The target is a protein from Actinomycetaceae that contains a DNA polymerase III subunit delta' C-terminal domain. The site combines helical surface with the loops between helices, and the binder is an antibody Fv.

Target sequence: MREFPAVRAQVRELEEKQKRRATRTQRDVLDRDMVDLLSLYRDILTVQLGAQVPLINADLTKQIEQAAAAASSEQSVRRMDAIATARQRLAGNVAPQLALEAMMVALRPQG

Starting design: VH: QVQLVQSGAEVKKPGSSVKVSCKASGYNFTEGSIHWVRQAPGQGLEWMGWIIPILDRTQYNEKFKGRVTITADKSTSTAYMELSSLRSEDTAVYYCARVRLSVTYWGQGTTVTVSS VL: DIQMTQSPSSLSASVGDRVTITCKASQNIIHYLAWYQQKPGKAPKSLISSATSLASGVPSRFSGSGSGTDFTLTISSLQPEDFATYFCQQQYPTPSTFGQGTKVEIK

The two are predicted to dock like this:
Amino acid sequence: MREFPAVRAQVRELEEKQKRRATRTQRDVLDRDMVDLLSLYRDILTVQLGAQVPLINADLTKQIEQAAAAASSEQSVRRMDAIATARQRLAGNVAPQLALEAMMVALRPQG
Amino acid sequence: QVQLVQSGAEVKKPGSSVKVSCKASGYNFTEGSIHWVRQAPGQGLEWMGWIIPILDRTQYNEKFKGRVTITADKSTSTAYMELSSLRSEDTAVYYCARVRLSVTYWGQGTTVTVSS
Amino acid sequence: DIQMTQSPSSLSASVGDRVTITCKASQNIIHYLAWYQQKPGKAPKSLISSATSLASGVPSRFSGSGSGTDFTLTISSLQPEDFATYFCQQQYPTPSTFGQGTKVEIK
Repeated sequence: MREFPAVRAQVRELEEKQKRRATRTQRDVLDRDMVDLLSLYRDILTVQLGAQVPLINADLTKQIEQAAAAASSEQSVRRMDAIATARQRLAGNVAPQLALEAMMVALRPQG
Repeated sequence: QVQLVQSGAEVKKPGSSVKVSCKASGYNFTEGSIHWVRQAPGQGLEWMGWIIPILDRTQYNEKFKGRVTITADKSTSTAYMELSSLRSEDTAVYYCARVRLSVTYWGQGTTVTVSS
Repeated sequence: DIQMTQSPSSLSASVGDRVTITCKASQNIIHYLAWYQQKPGKAPKSLISSATSLASGVPSRFSGSGSGTDFTLTISSLQPEDFATYFCQQQYPTPSTFGQGTKVEIK
């Protein structure tokens, strides 16, 4: 996560939300935040893989390119899978704290 | 160093199919995409589609109307492009290209000639 | 489909000349444009990505500029190894399309 400041900020924000008791409104807010985080990783992966499609977050192009060069596509795929899993658990009425804790472990920088 | 080595030249009859291989070496095959581009004699370059091996995902140019199939075998680091229902206007040099962060390397090309 | 129009289709130049090749897109492609060099009987080689970014190992005499619909490849001082055909490629949206090429020949 250290490679991209906007991603680190979004991960920290989700950590703070993990500490609050969830309501239906908070579940919707957390889900929207996870969609935003997925869009950033989708852009990183797009650059890594040369898919030749426009970035969703075009205003962050330089930061996305830096993050893309600093990670492998396997790392980006694993991080997106972790977010997708957390979204499914949240929709399935798993406690938000538990779903987010598993996601944040998977998103930690590994070296 | 990145290398893309393609299969040899082919001569085909109209209505048949051709399958061109693209063997990658010198990098982790899951890093980046493989694009297929052709160049007919006296004509420009024409994009056919791509495969992203790590996702096993493809996208095709609709011009070919389902005649093109792009696959990859991660165990052999090889991509394939198959073009069916060949016509004389499919006579071209077919290239694979590896793309990551920026386009960095092309295969040597495979000449496919379609004639009666 | 986006049409890419290169100018000129061919040119003759001497070693040391400044060469300018243009590429015009039929609609706005922002900066999603690449330039390639191709010698007879050889595969294309990447020169420029994202309109202006020089590919690794490409000499600094090559430069790219432009955005939107109008793009330029410049060779500041032509060298013997630069006699080739040059193509632009738009990379947004699909299908990706190429210019018809510009052949740079020795005078």

All structures and outcomes here come from computation, not measurement. Binder residues are marked HC (heavy chain) or LC (light chain) and numbered sequentially along each chain; unmarked residues belong to the target.

Initially, the heavy chain covers Val47 to Gly50 and the patch around Ser73, while the light chain meets Gln52 and Pro54. This design is the first running best.

## Mutant 1

Carrying HC Ile54Thr, HC Val99Ile and LC Tyr32Phe, the binder is predicted to interact more weakly than the running best. The model cannot place it reliably. Originally, HC Ile54 in CDR-H2 rests against Leu49, Ser73, Glu74 and Val77, HC Val99 against Gly50, and LC Tyr32 against Pro54. Smaller, more polar threonine may suit that partly hydrophobic patch poorly, but the changes cannot be separated.

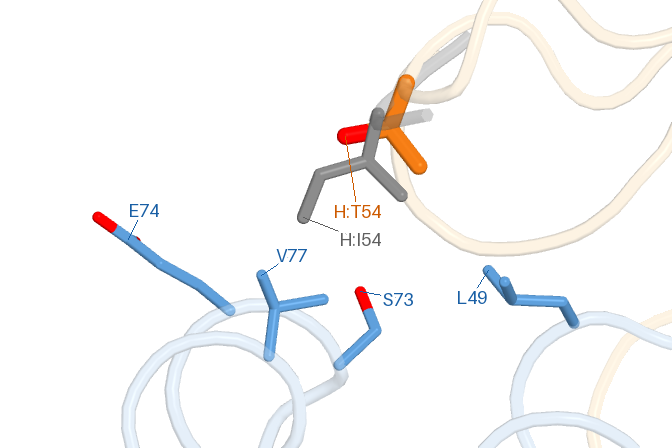
HC Ile54Thr beside Leu49, Ser73, Glu74 and Val77, with the old side chain gray, the new one orange and target residues blue. In every panel, a dashed line is a polar contact in that particular model; only those that persist from model to model count as bonds in the text.

## Mutant 2

With HC Val99Arg, LC Pro93Val and LC Thr94Val, the predicted advantage goes to the mutant, which becomes the running best. In CDR-H3, HC Arg99 hydrogen-bonds to Gln52, where valine only lay against Gly50. Two CDR-L3 positions that lacked steady contact now engage: LC Val93 packs against Pro54, and LC Val94 pairs backbones with Gln52. Elsewhere, HC Trp50 meets Ala51, and LC His31 and LC Tyr32 hydrogen-bond to Glu65. The wider grip plausibly explains the gain.

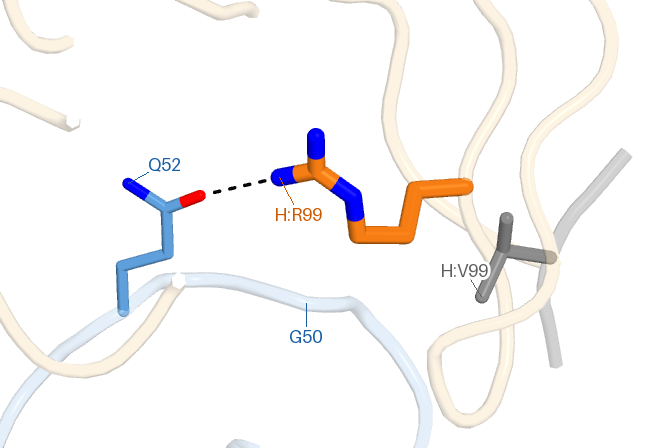
HC Val99Arg with Gly50 and Gln52.

## Mutant 3

The LC Ile30Arg mutant looks, in the model, like neither a better nor a worse binder than the running best. Arginine extends from CDR-L1 to pack against and hydrogen-bond with Thr61, where isoleucine had no stable partner. The added contact brings no evident gain, and the change is not kept.

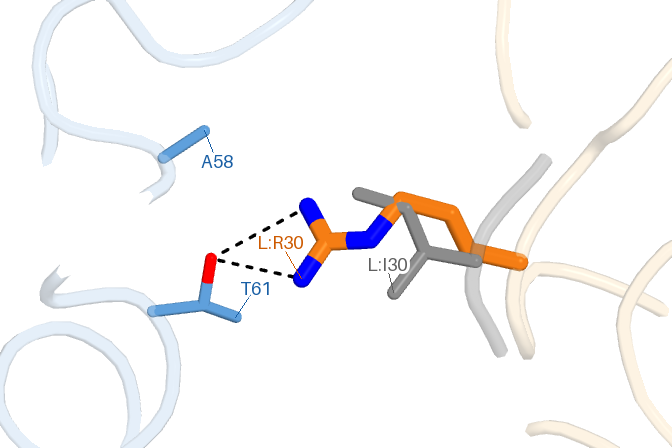
LC Ile30Arg with Ala58 and Thr61.

## Mutant 4

After LC Ile30His, LC Val93Thr and LC Ser96Ala, predicted binding deteriorates. LC His30 finds no steady partner, and LC Ala96 only grazes Gln52, as serine did. LC Thr93 gives up valine's packing on Pro54, perhaps because a hydroxyl suits that nonpolar ring less than a methyl does. The heavy chain also loses contacts with Ala51 and a hydrogen bond to Ser73.

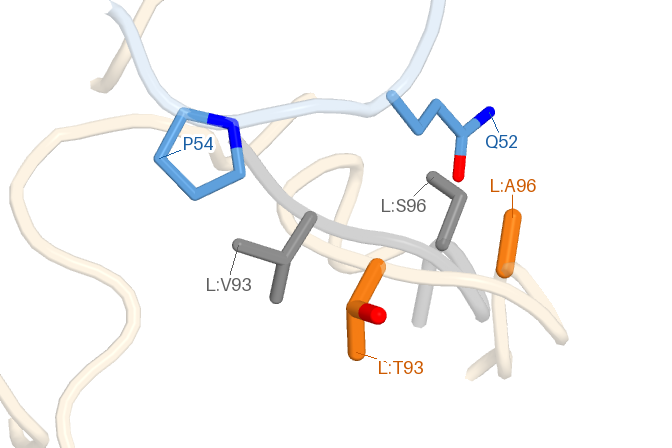
LC Val93Thr and LC Ser96Ala with Gln52 and Pro54.

## Mutant 5

Carrying HC Ile52Leu and LC His31Tyr, the binder is expected to hold the target more strongly, and both changes join the running best. HC Leu52 covers Leu49 and Ala51 just as isoleucine did. LC Tyr31 keeps the hydrogen bond to Glu65 and adds packing against it, while LC Val93 gains a backbone hydrogen bond to Gln52. The larger ring may help, though neither change is tested alone.

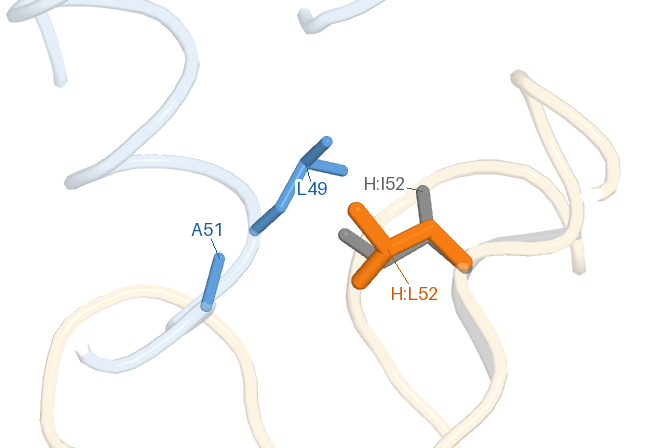
HC Ile52Leu with Leu49 and Ala51.

## Mutant 6

For HC Leu52Glu, LC Tyr31Trp and LC Tyr92Arg, the prediction strongly favors the running best. No dependable pose emerges. Glutamate would put a charge against nonpolar Leu49 and Ala51, tryptophan lacks tyrosine's hydroxyl for Glu65, and arginine replaces a ring lying loosely along Gln52 to Pro54. Any of these could contribute.

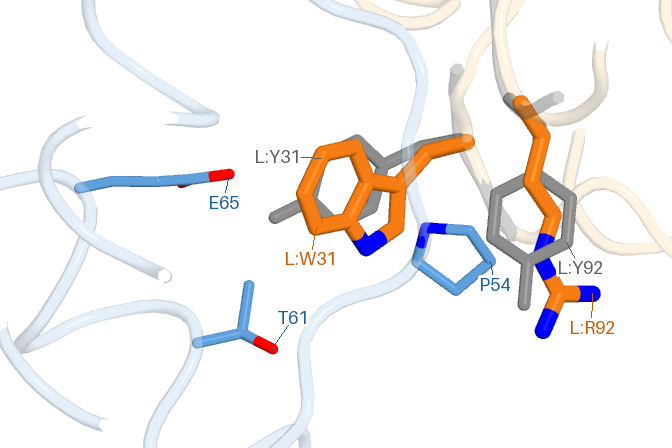
LC Tyr31Trp and LC Tyr92Arg, overlaid on the earlier design's pose, with Pro54, Thr61 and Glu65.

## Mutant 7

The HC Asn28Leu mutant is modelled to bind about as well as the running best. Both side chains merely brush Glu74 from CDR-H1, suggesting a peripheral position. Asparagine stays.

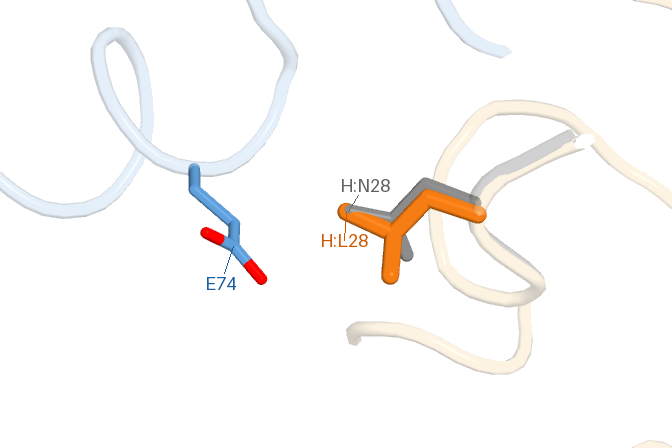
HC Asn28Leu with Glu74.

## Mutant 8

Following HC His35Arg, LC Tyr31Arg and LC Tyr32Met, computed binding declines. HC Arg35 hydrogen-bonds to Gln52 and the Gly50 backbone, which histidine only skimmed. However, neither new light-chain residue holds a steady contact, so the grip of LC Tyr31 on Glu65 disappears, even though arginine offers a complementary charge. Contacts with Ala51 and the packing of LC Gln91 on Gln52 go too, and these losses seem to outweigh the new bonds.

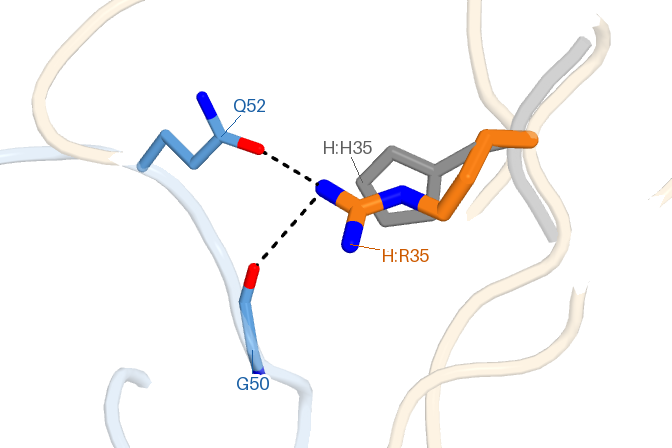
HC His35Arg with Gly50 and Gln52.

## Mutant 9

Carrying HC Gly32Arg, the binder forms a far weaker predicted interaction than the running best. Its placement becomes uncertain. Glycine sits close to Gln48, Leu49 and Ser73, so arginine probably lacks room or disturbs the shape of CDR-H1.

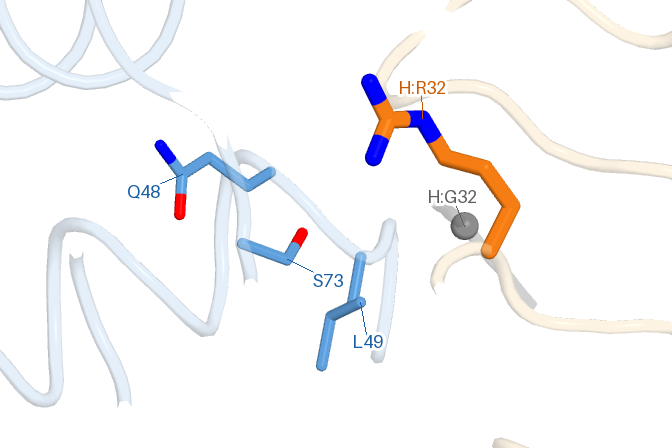
HC Gly32Arg, overlaid on the earlier design's pose, with Gln48, Leu49 and Ser73.

## Mutant 10

LC Ile30Arg, now alongside HC Leu52 and LC Tyr31, has the predicted edge over the running best and is kept. Arginine again packs against and hydrogen-bonds with Thr61. This time HC His35 also engages Gln52 and the Gly50 backbone, while LC Val93 loses its backbone bond to Gln52. The contrast with mutant 3 suggests that the benefit depends on the surrounding residues.

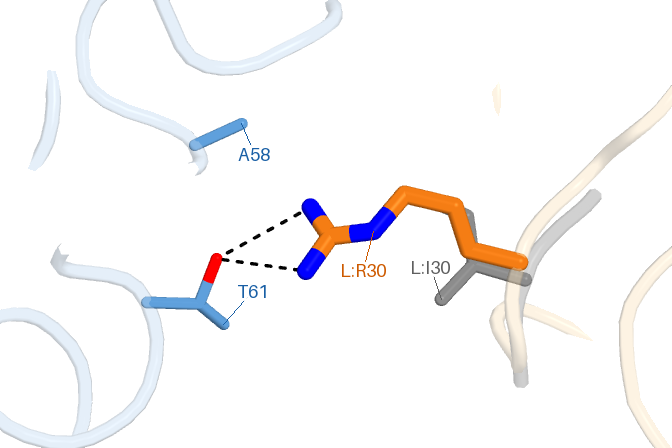
LC Ile30Arg with Ala58 and Thr61.

## Mutant 11

The mutant with HC Ile54Thr, LC Tyr92Trp and LC Val93Pro looks like a much worse binder in the prediction. It has no trustworthy pose. Both light-chain changes replace residues packed against Pro54, while HC Ile54 is again removed from the patch by Leu49 and Val77. Both mutants with HC Thr54 lose their pose, which casts suspicion on it without isolating it.

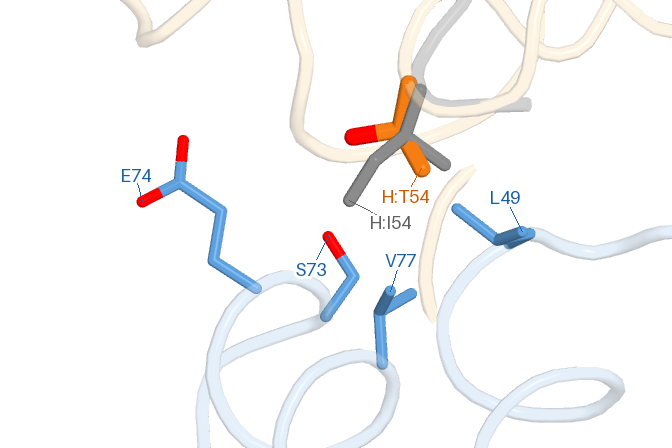
HC Ile54Thr, overlaid on the earlier design's pose, with Leu49, Ser73, Glu74 and Val77.

## Mutant 12

After HC Leu52Phe, LC Gln91Thr and LC Val93Thr, expected binding deteriorates sharply. HC Phe52 still covers Leu49 and Ala51, but the threonines only graze Gln52 and Pro54, where their predecessors packed. HC His35, HC Trp50 and HC Arg99 lose hydrogen bonds to Gly50, Ala51 and Gln52, respectively. New contacts from LC Tyr92 to the Val53 backbone and LC Val94 to Gln52 apparently cannot offset this loosening.

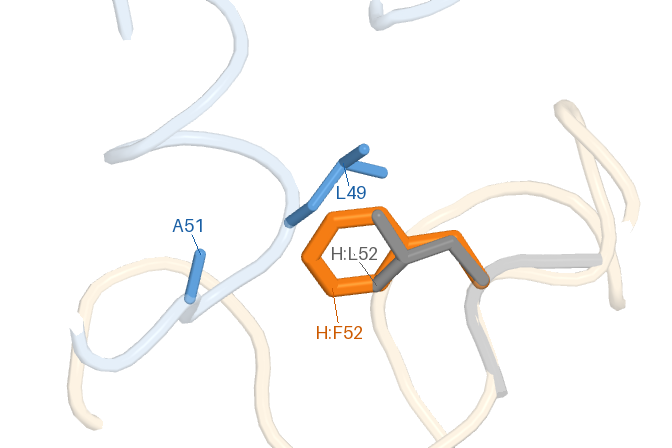
HC Leu52Phe with Leu49 and Ala51.

## Mutant 13

Carrying HC Glu31Asn, the binder is predicted to attach more weakly than the running best. Asparagine keeps the hydrogen bonds to Ser73 but loses glutamate's packing against Ser72 and Ser73, so side-chain length probably matters. HC His35 also stops packing against Gln52, while HC Arg100 gains a bond to the Ala71 backbone.

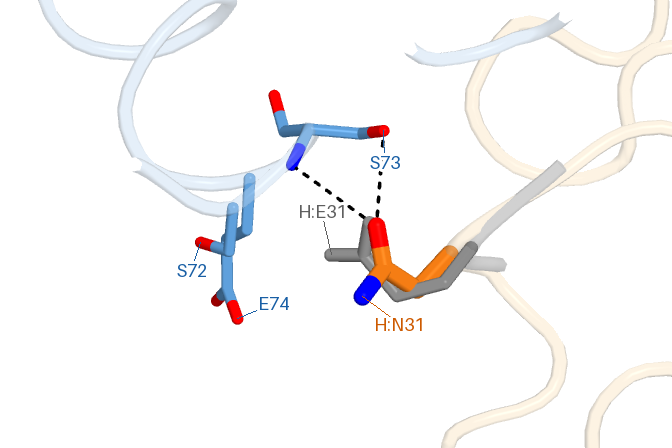
HC Glu31Asn with Ser72, Ser73 and Glu74.

## Mutant 14

For HC Leu101Val, the computed advantage lies with the running best. Backbone hydrogen bonds to Val47 and Gln48 survive, but the shorter side chain no longer packs against Val47, Ala68 and Ala69, the likely cost. HC Arg100 gains bonds to the Ala68 and Ala71 backbones, and HC His35 again loses its Gln52 packing.

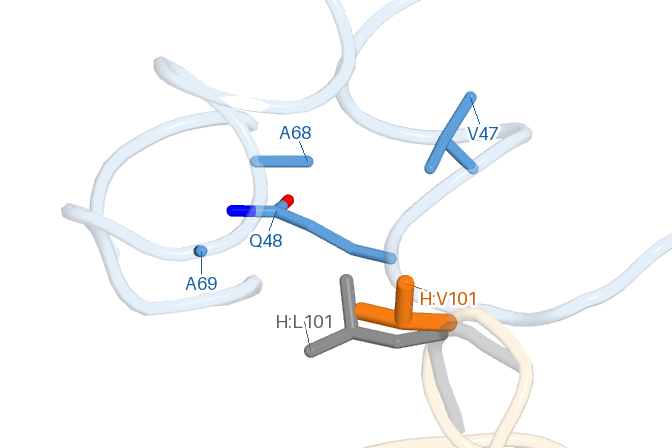
HC Leu101Val with Val47, Gln48, Ala68 and Ala69.

## Mutant 15

The mutant with HC Glu31Asn and HC Leu101Arg is modelled as a far poorer binder than the running best. HC Asn31 now scarcely reaches Ser73. HC Arg101 lies against Gln48 and Ala69 but loses Val47 and Ala68. Packing on Gln52 and Pro54 also thins, although LC Tyr32 bonds to Glu65. The drop exceeds that of HC Glu31Asn alone, suggesting that charge suits this nonpolar patch badly.

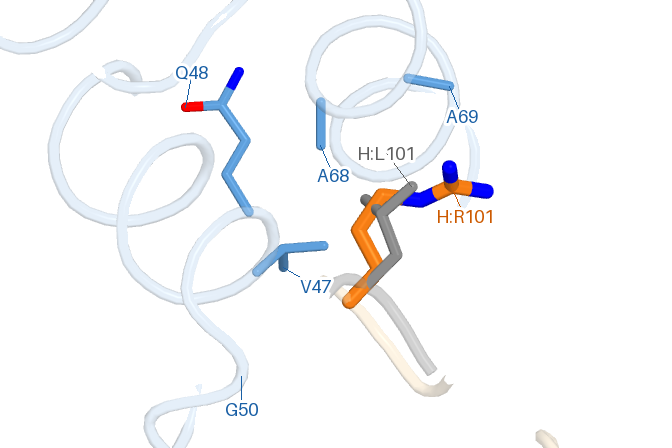
HC Leu101Arg with Val47, Gln48, Gly50, Ala68 and Ala69.

## Mutant 16

After HC Asn28Lys, predicted binding remains comparable, and the change is not kept. Lysine packs against Glu74 and forms a salt bridge, where asparagine hardly made contact. At the rim of the interface, competition from water may leave such a pair worth little.

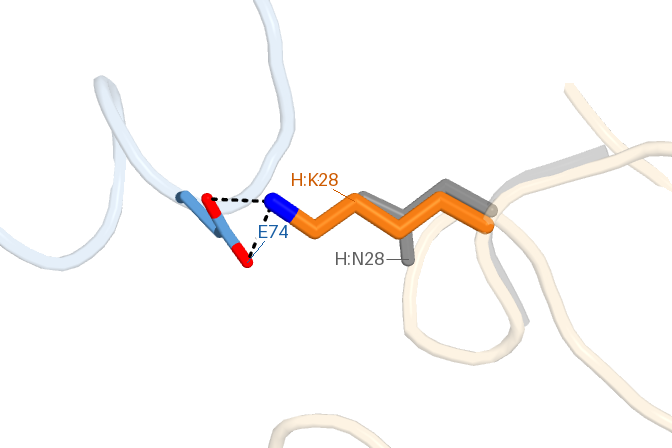
HC Asn28Lys with Glu74.

## What the target wants

The best design overall is mutant 10, which has a confidently modelled interface and is predicted to bind far better than the start. It carries HC Ile52Leu and HC Val99Arg, with LC Ile30Arg, LC His31Tyr, LC Pro93Val and LC Thr94Val.

Final design: VH: QVQLVQSGAEVKKPGSSVKVSCKASGYNFTEGSIHWVRQAPGQGLEWMGWILPILDRTQYNEKFKGRVTITADKSTSTAYMELSSLRSEDTAVYYCARRRLSVTYWGQGTTVTVSS VL: DIQMTQSPSSLSASVGDRVTITCKASQNIRYYLAWYQQKPGKAPKSLISSATSLASGVPSRFSGSGSGTDFTLTISSLQPEDFATYFCQQQYVVPSTFGQGTKVEIK

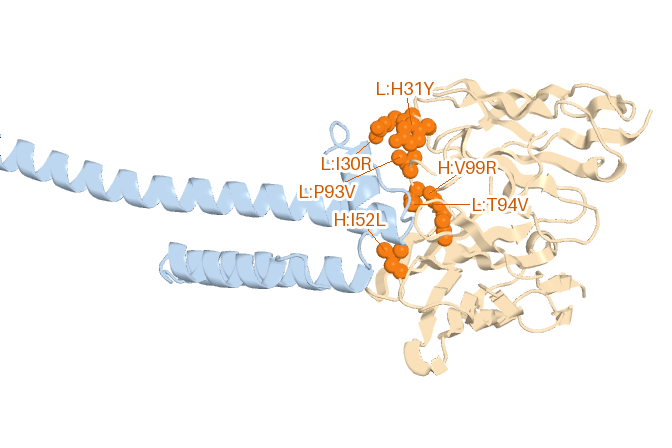
The whole final complex, with the target pale blue, the binder pale orange and side chains that differ from the start as orange spheres.

The predictions favor aliphatic side chains on the nonpolar patches: HC Leu101 on Val47, Ala68 and Ala69, HC Leu52 on Leu49 and Ala51, HC Ile54 on Leu49 and Val77, and LC Val93 beside aromatic LC Tyr92 on Pro54. They also favor a close fit around Gly50 to Gln52, with hydrogen bonds from HC His35, HC Trp50, HC Arg99 and the LC Val94 backbone, and packing from LC Gln91. On the flanks, they prefer side chains that both pack and hydrogen-bond: HC Glu31 at Ser72 and Ser73, LC Arg30 at Thr61 and LC Tyr31 at Glu65. Support is firmest for HC Glu31, HC Gly32 and HC Leu101, each tested by a single change.

The predictions argue against bulk at HC position 32, shortening HC Glu31 or HC Leu101 and, less certainly, polar or charged residues on the nonpolar patches. Neither change at HC position 28 brings a predicted gain, even with a salt bridge.